Scientist: The starting design is a 94-residue minibinder against an ACT domain-containing protein from Tumebacillus.

The target is: MTHALFICCSNPVQILGPVAMSLTQEGLSMDAMTISQREELAELHLSVTGDEDAVERFRKQLQDVRGVQLATNLSTDEQGWFISSQINEVYA

The starting binder is: SRKTIITLEVRHKALRLVLTIVIIEKDGEVVVEVEVEVVDKNGKPVSMTVEVEKEEGGYVRIIVIVYVDGKKVLKLDHVVKAPNVTKIKVSSSQ

The predicted pose of the binder on its target:
């Protein structure tokens, strides 16, 4: 089963180490990774193959990494899914 | 007060899912509103389950499972930081 992970963070370079460590610890294979820099946030798209429980633990480890604002796991038997996000804050 | 709006959009073929999370921090209370909309542009029958739970460490976890023609096509497992949540509201539409 293939999992698409989508991560929004402030500094993608600083989270690459934690990502690699967590993948290794959980025995997961990373099939692809792309990084897109937006104005204030970077978006990381990971394609990961492995056990569903291991992917859930991997996502949980990533959500605790400093600078990560959003982590999402999309599980599907089909390819070609697109994910995008928007985060807005309002003060009053 | 502080209001955070997070929108996540997922698309595949004729299927479109929009997850909207609104986090409202006011007077020491934290309210999380979750809205999920799923549409099939071809009009196929769509149903979904939405589960929202408080998770250790001050997180709210949102799990959405989408069915098209009675078949599971997608599981979305999303987590946001929302410490001290006092109320959760959930709605869904198709």
């Amino acid at each position: 089963m293939t999992h698409a992970l989508f991560i929004c963070c402030s500094n993608p370079v600083q989270i690459l180490g934690p990502v690699a460590m967590s993948l290794t610890q959980e025995g997961l294979s990373m099939d692809a990774m792309t990084i897109s820099q937006r104005e204030e946030l970077a978006e990381l798209h990971l394609s990961v193959t492995g056990d569903e429980d291991a992917v859930e633990r991997f996502r949980k480890q990533l959500q605790d990494v400093r600078g990560v604002q959003l982590a999402t796991n999309l599980s599907t038997d089909e390819q070609g899914w697109f994910i995008s996000s928007q985060i807005n804050e309002v003060y009053a | 007060s502080r209001k955070t709006i997070i929108t996540l959009e997922v698309r595949h073929k004729a299927l479109r899912l929009v997850l909207t999370i609104v986090i409202i921090e006011k007077d020491g209370e934290v309210v999380v509103e979750v809205e999920v909309e799923v549409v099939d542009k071809n009009g196929k029958p769509v149903s979904m389950t939405v589960e929202v739970e408080k998770e250790e460490g001050g997180y709210v976890r949102i799990i959405v499972i989408v069915y098209v023609d009675g078949k599971k096509v997608l599981k979305l497992d999303h987590v946001v930081k929302a410490p001290n949540v006092t109320k959760i509201k959930v709605s869904s539409s198709q």

How does it sit?

Colleague: The structures are model-generated and the binding effects are predicted from them, so neither is measured. Binder strand 1 pairs backbone to backbone with target residues F82 to A92, and strand 6 pairs with the stretch around target A71 to S75. Binder L8, V10 and L76 rest against the target's strands, H12 meets its loop at E78 to W81, and Y59 and R61 face a target helix.

Scientist: Judge the E55Q variant: does binding drop?

Colleague: No, it is predicted to hold steady. On binder strand 4, E55 hydrogen-bonds to target Q63, whereas glutamine only grazes target K60. That bond seems dispensable. The starting design remains the incumbent, on which the next design is built.

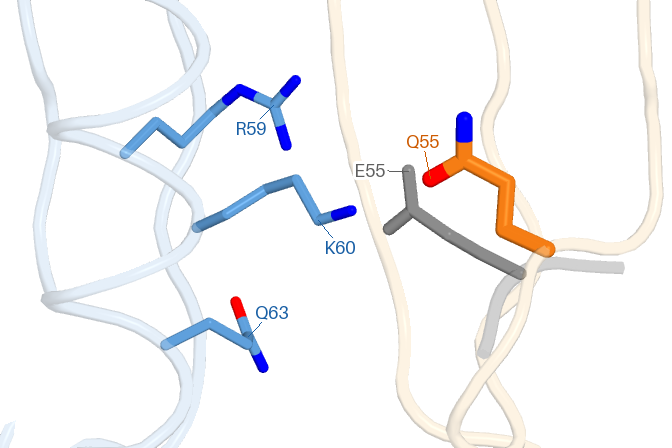
E55Q, with the old side chain gray, the new one orange, and target R59, K60 and Q63 blue. Here and below, any dashes link polar atoms that lie close in one sampled model; the text counts only contacts that most of the models share.

Scientist: What happens to affinity when H78T is introduced?

Colleague: Predicted affinity rises. On strand 6, both histidine and threonine lie against target L70 and T72 and hydrogen-bond to T72, so the contacts don't explain the gain. Threonine's beta-branched side chain favors extended backbones and may steady the paired strand. H78T is carried forward.

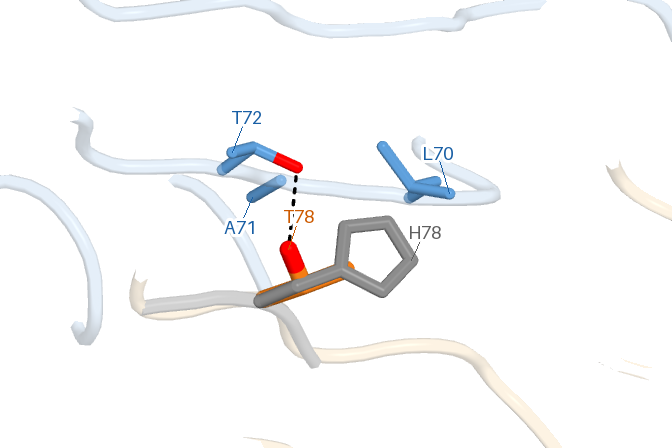
H78T beside target L70, A71 and T72.

Scientist: Do S1W, R61D, V80T and K81I give better affinity than the incumbent has?

Colleague: No, poorer predicted affinity. Binder W1 adds contact with target V90 and A92, T80 hydrogen-bonds to target Q69, and I81 keeps its backbone pairing. But D61 forfeits arginine's salt bridge to target E56, and binder K75 loses its bridge to target E52. An acid near E56 could be unfavorable, though no substitution is isolated. None is kept.

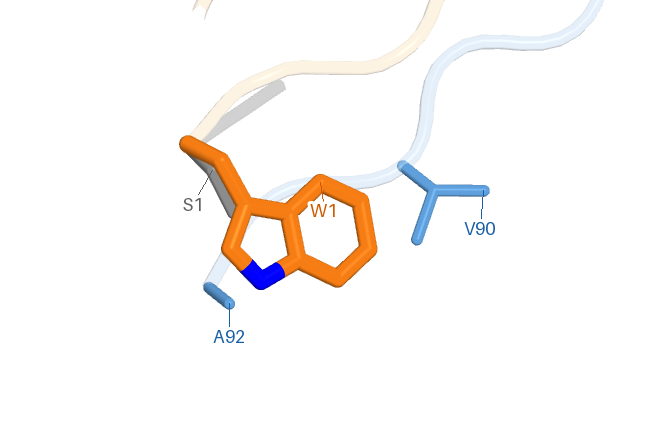
S1W beside target V90 and A92.

Scientist: Is the variant with R61Q and D77N predicted to bind more strongly?

Colleague: No, it appears comparable, and the incumbent stays. The binder gives up salt bridges from R61 to target E56 and from D77 to target R59, but also sheds the like-charge neighbors of both positions. N77 hydrogen-bonds to target E56. Lost attraction and relieved repulsion may roughly cancel.

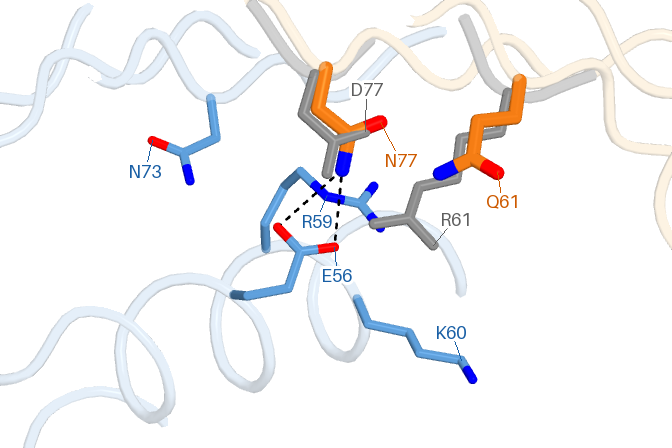
D77N and R61Q with target E56, R59, K60 and N73.

Scientist: Judge L74D in the binder: does binding drop?

Colleague: No, modelled binding holds steady. The strand 6 leucine leans on target W81, while aspartate contacts the target's own L74 and hydrogen-bonds to its T76. That polar bond may offset the lost nonpolar contact. The leucine stays.

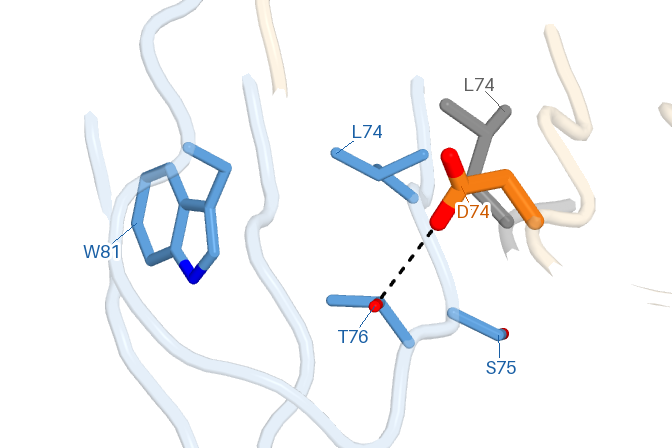
Binder L74D with target L74, S75, T76 and W81.

Scientist: What happens to affinity with Y59K, R61K, L74M and K75P?

Colleague: Predicted affinity falls sharply, and the design is set aside. Proline has no amide hydrogen to donate, and P75 loses both the backbone bond to target S75 and the salt bridge to target E52. Binder K59 trades tyrosine's contacts for a bridge to target D64, K61 has no lasting partner, and M74 still touches target W81. Broken strand pairing is a plausible cause, but the other substitutions could contribute.

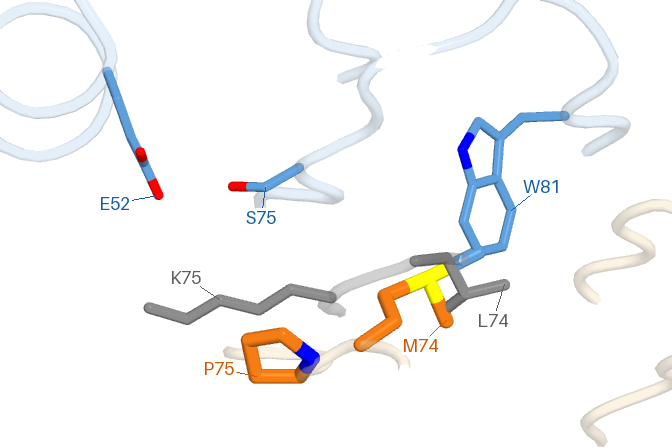
K75P and L74M with target E52, S75 and W81.

Scientist: Do L74P and K89N give better affinity than the incumbent has?

Colleague: Yes, better predicted affinity, and both are carried forward. Binder P74 keeps the contact with target W81, and binder V73 now joins it. Position 89, on strand 7, has no stable target contact before or after. Proline may be tolerated at 74 because, unlike at 75, it displaces no backbone bond to the target. Neither substitution can be credited alone.

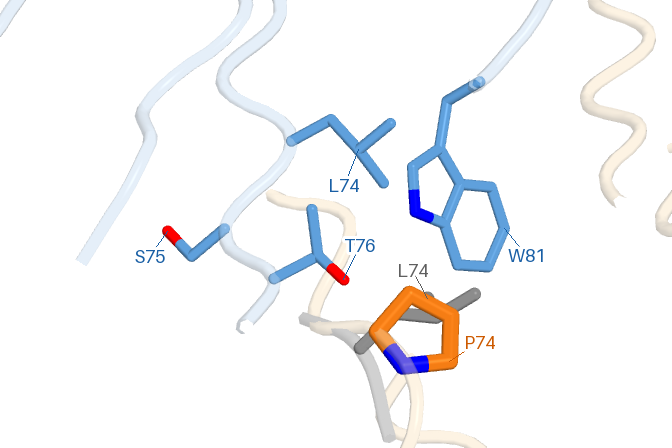
Binder L74P with target L74, S75, T76 and W81.

Scientist: Is the design with I5T, H12Y, P74I and V79S predicted to bind more strongly?

Colleague: Yes, it appears to, and it becomes the incumbent. Like histidine, Y12 touches target E78 and W81, but it also reaches target T76 and D77, hydrogen-bonding to the latter. Binder S79 keeps its backbone pairing and adds hydrogen bonds to R59 and Q63 on the target helix, which valine's side chain cannot make. T5 preserves the backbone bond to target N88, while I74 only brushes the target. The new polar contacts may help, but the gain belongs to the set.

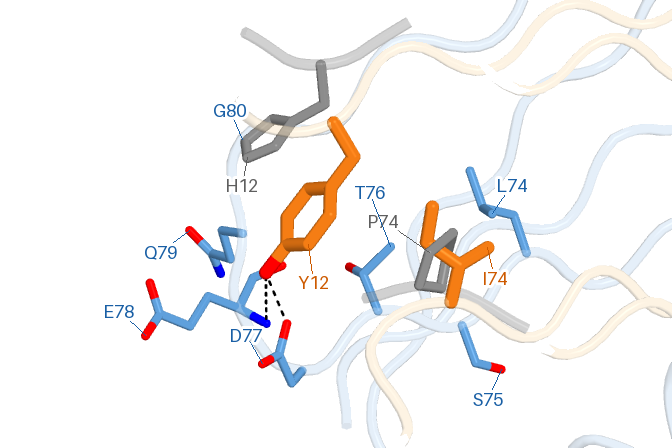
H12Y and P74I with target residues L74 through G80.

Scientist: Judge S1N with K71A: does binding drop?

Colleague: No, it holds steady in the prediction. Binder position 1 bonds to target A92 through its backbone, which asparagine also does, and position 71 engages the target in neither form. The incumbent stands.

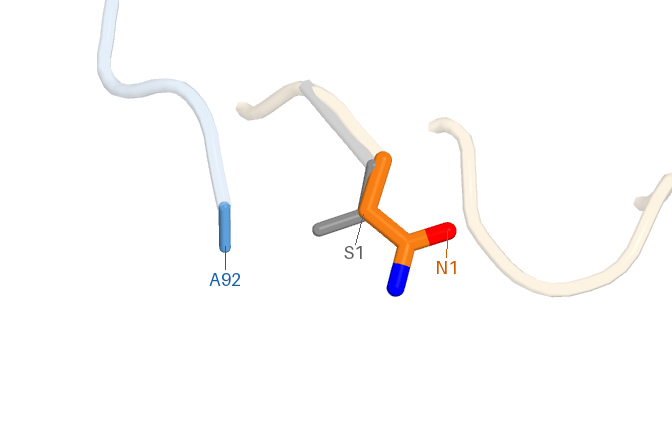
S1N beside target A92.

Scientist: What happens to affinity when Y12F is introduced?

Colleague: Computed affinity holds steady. Phenylalanine loses the hydrogen bonds to target D77 and E78, but its ring still covers those residues along with T76 and W81. Binder K13 also gains a salt bridge to target D77. The hydroxyl looks dispensable, though the incumbent keeps Y12.

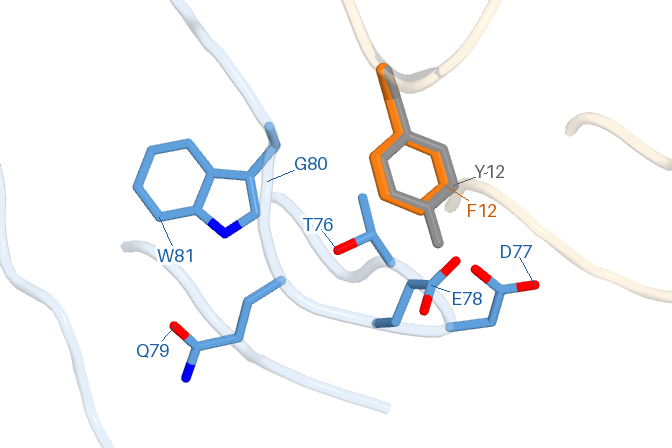
Y12F with target residues T76 through W81.

Scientist: Does E9Q give better affinity than the incumbent has?

Colleague: No, about equal predicted affinity, so E9 stays. This strand 1 residue pairs with target S84 through its backbone, and removing the charge leaves that bond intact.

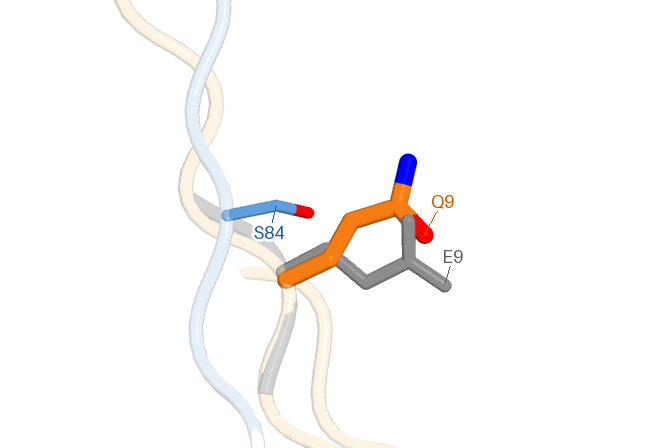
E9Q beside target S84.

Scientist: Is the variant with Y12H, E55L, Y59K and K75P predicted to bind more strongly?

Colleague: No, it appears to bind far more weakly and is dropped. Binder H12 lets go of target T76 and D77, L55 and K59 lose hydrogen bonds to target Q63, and P75 breaks the pairing with target S75. K59 does bridge to target D64. This design shares Y59K and K75P with the earlier steep fall, which casts suspicion on both without separating them.

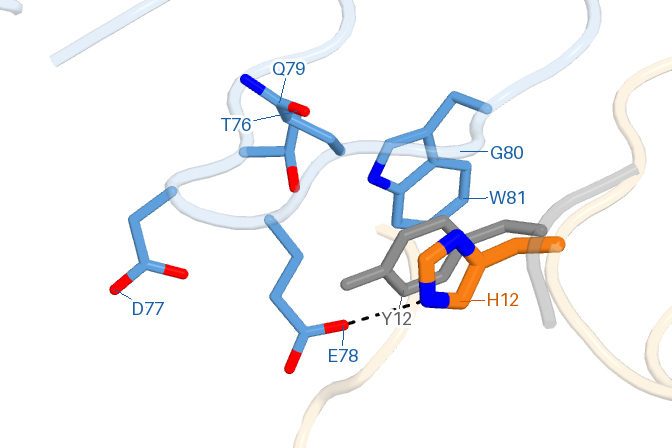
Y12H with target residues T76 through W81.

Scientist: Judge K3R: does binding drop?

Colleague: No, it is expected to hold steady. Both residues are positive, and both make the same backbone bond from strand 1 to target V90. K3 stays.

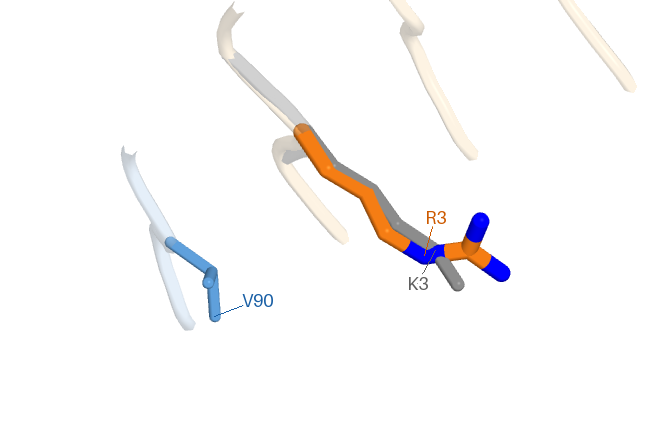
K3R beside target V90.

Scientist: What happens to affinity with Y12H alone?

Colleague: Predicted affinity falls. Histidine hydrogen-bonds to target E78 and the Q79 backbone and sits against G80 and W81, but gives up target T76 and D77. Since phenylalanine reaches those residues and fares as well as tyrosine, the larger ring's fit probably matters more than hydrogen bonding. Y12 stays.

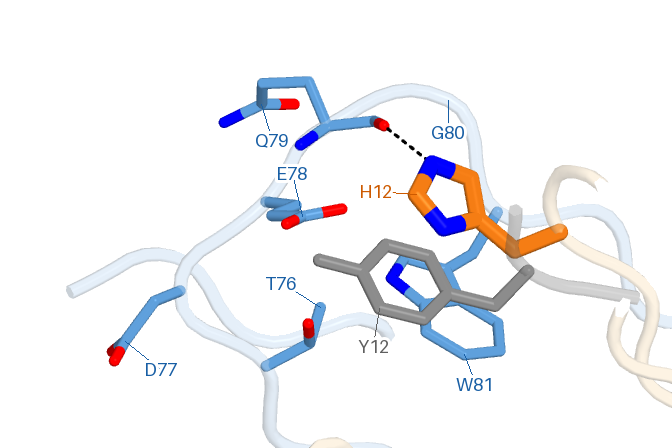
Y12H beside target T76, D77, E78, Q79, G80 and W81.

Scientist: Do V73F and V80W give better affinity than the incumbent has?

Colleague: No, poorer modelled affinity. On strand 6, F73 loses valine's backbone pairing with target D77, bonding to target T76 and touching E78 instead. W80 makes fuller contact with target L70, but binder Y12 slips away from target T76 and D77. The added bulk may disturb the fit at the loop, though the substitutions aren't separated. Both valines stay.

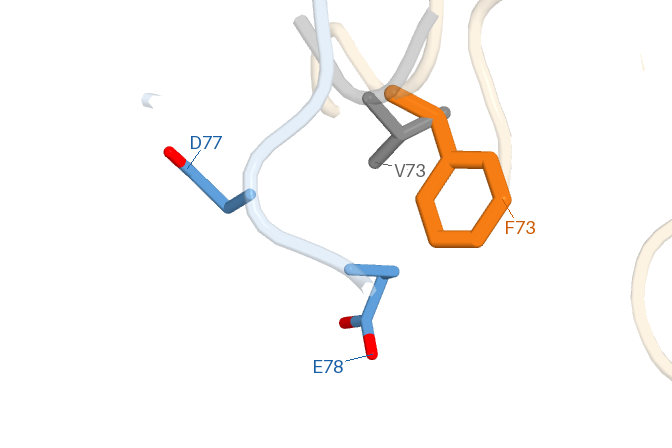
V73F beside target D77 and E78.

Scientist: Is Y12R predicted to bind more strongly?

Colleague: No, it appears to bind more weakly, and it isn't kept. Arginine forms a salt bridge with target E78, but binder K13 loses its own bridge to that residue. Like histidine, arginine misses target T76 and D77. Complementary charge apparently cannot replace the six-membered ring at this acidic loop.

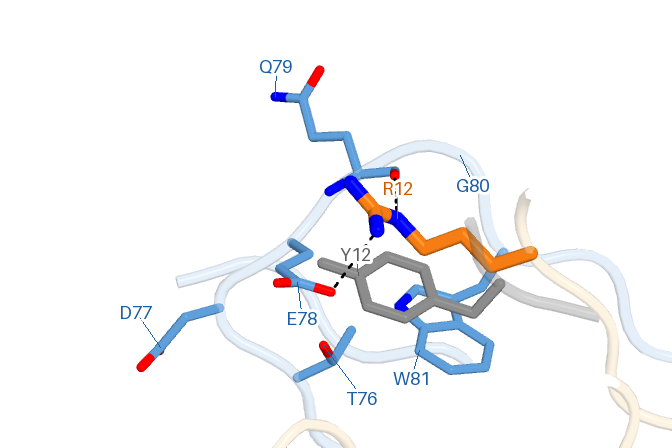
Y12R with target residues T76 through W81.

Scientist: Judge R11Y: does binding drop?

Colleague: No, computed binding holds steady. Either side chain lies along target F82, and the backbone bond to it persists, so the ring seems to add little. R11 stays.

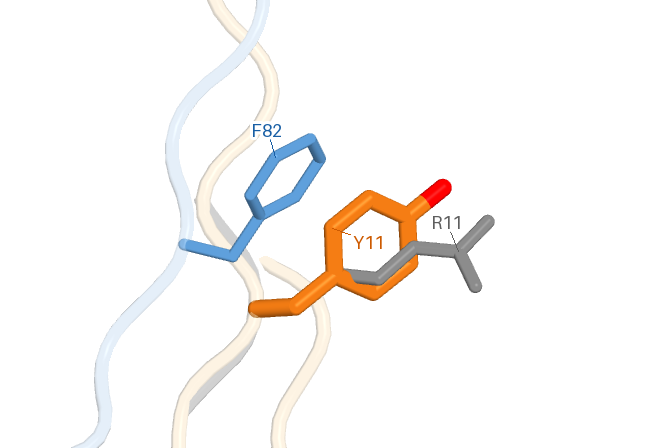
R11Y beside target F82.

Scientist: What happens to affinity when E9K is introduced?

Colleague: Predicted affinity is about the same, and the incumbent stands. The backbone bond to target S84 survives charge reversal. Together with E9Q, this suggests that charge matters little here.

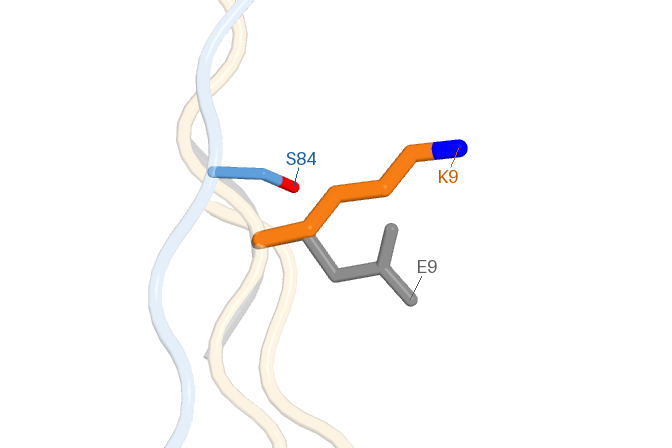
E9K beside target S84.

Scientist: Does R61Y give better affinity than the incumbent has?

Colleague: Yes, better predicted affinity, and it is kept. On strand 5, arginine bridges to target E56 but sits near the positive target R59, while tyrosine only skims both. Elsewhere, binder I6 moves from target I87 to F6 and C8, and binder L8 gains target T72. Relief of repulsion alone is a doubtful explanation, since the designs containing Q61 or D61 bring no gain. The shifted strand 1 contacts may contribute.

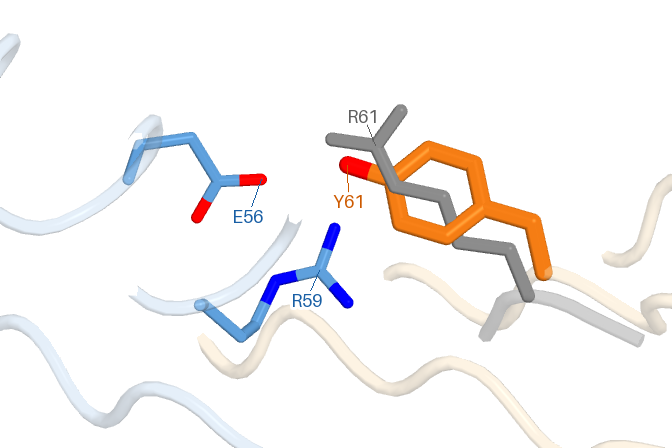
R61Y beside target E56 and R59.

Scientist: Which design is best overall?

Colleague: That one, which carries I5T, H12Y, R61Y, L74I, H78T, V79S and K89N relative to the start. It is predicted to bind far better than the starting design, and its interface is modelled with confidence.

Its sequence is: SRKTTITLEVRYKALRLVLTIVIIEKDGEVVVEVEVEVVDKNGKPVSMTVEVEKEEGGYVYIIVIVYVDGKKVIKLDTSVKAPNVTKINVSSSQ

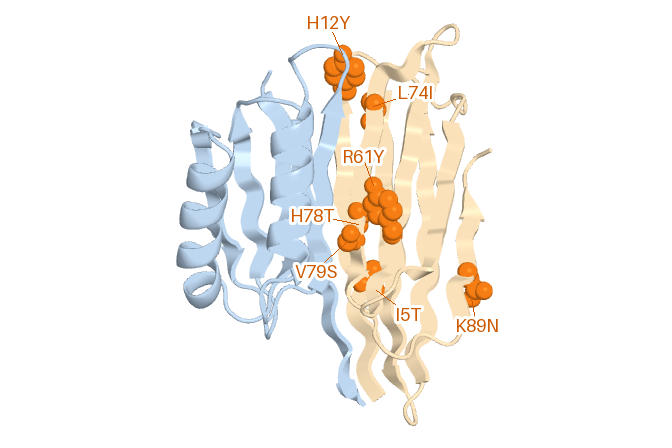
The final complex, with the target pale blue, the binder pale orange, and side chains that differ from the start as orange spheres.

Scientist: What does this target want from a binder?

Colleague: The predictions favor continuous backbone pairing along binder strands 1 and 6, supported by nonpolar side chains at binder 6, 8, 10 and 76 against target F6, C8, L70, L74 and I83. At binder 12 they favor tyrosine or phenylalanine across the target loop, and at 78, threonine over histidine. Facing the target helix, they prefer tyrosine to arginine at 61. Binder Y59 and S79 supply hydrogen bonds there, although neither is assessed alone. Positions 3, 9 and 11 pair through their backbones and tolerate the substitutions tried.

They argue against histidine or arginine at 12. With less certainty, because the substitutions come in groups, they also disfavor proline at 75 with lysine at 59, and bulky aromatics at 73 and 80 together. An added salt bridge is no guarantee of better predicted binding, especially when it comes at the cost of strand pairing or the ring's fit against the loop.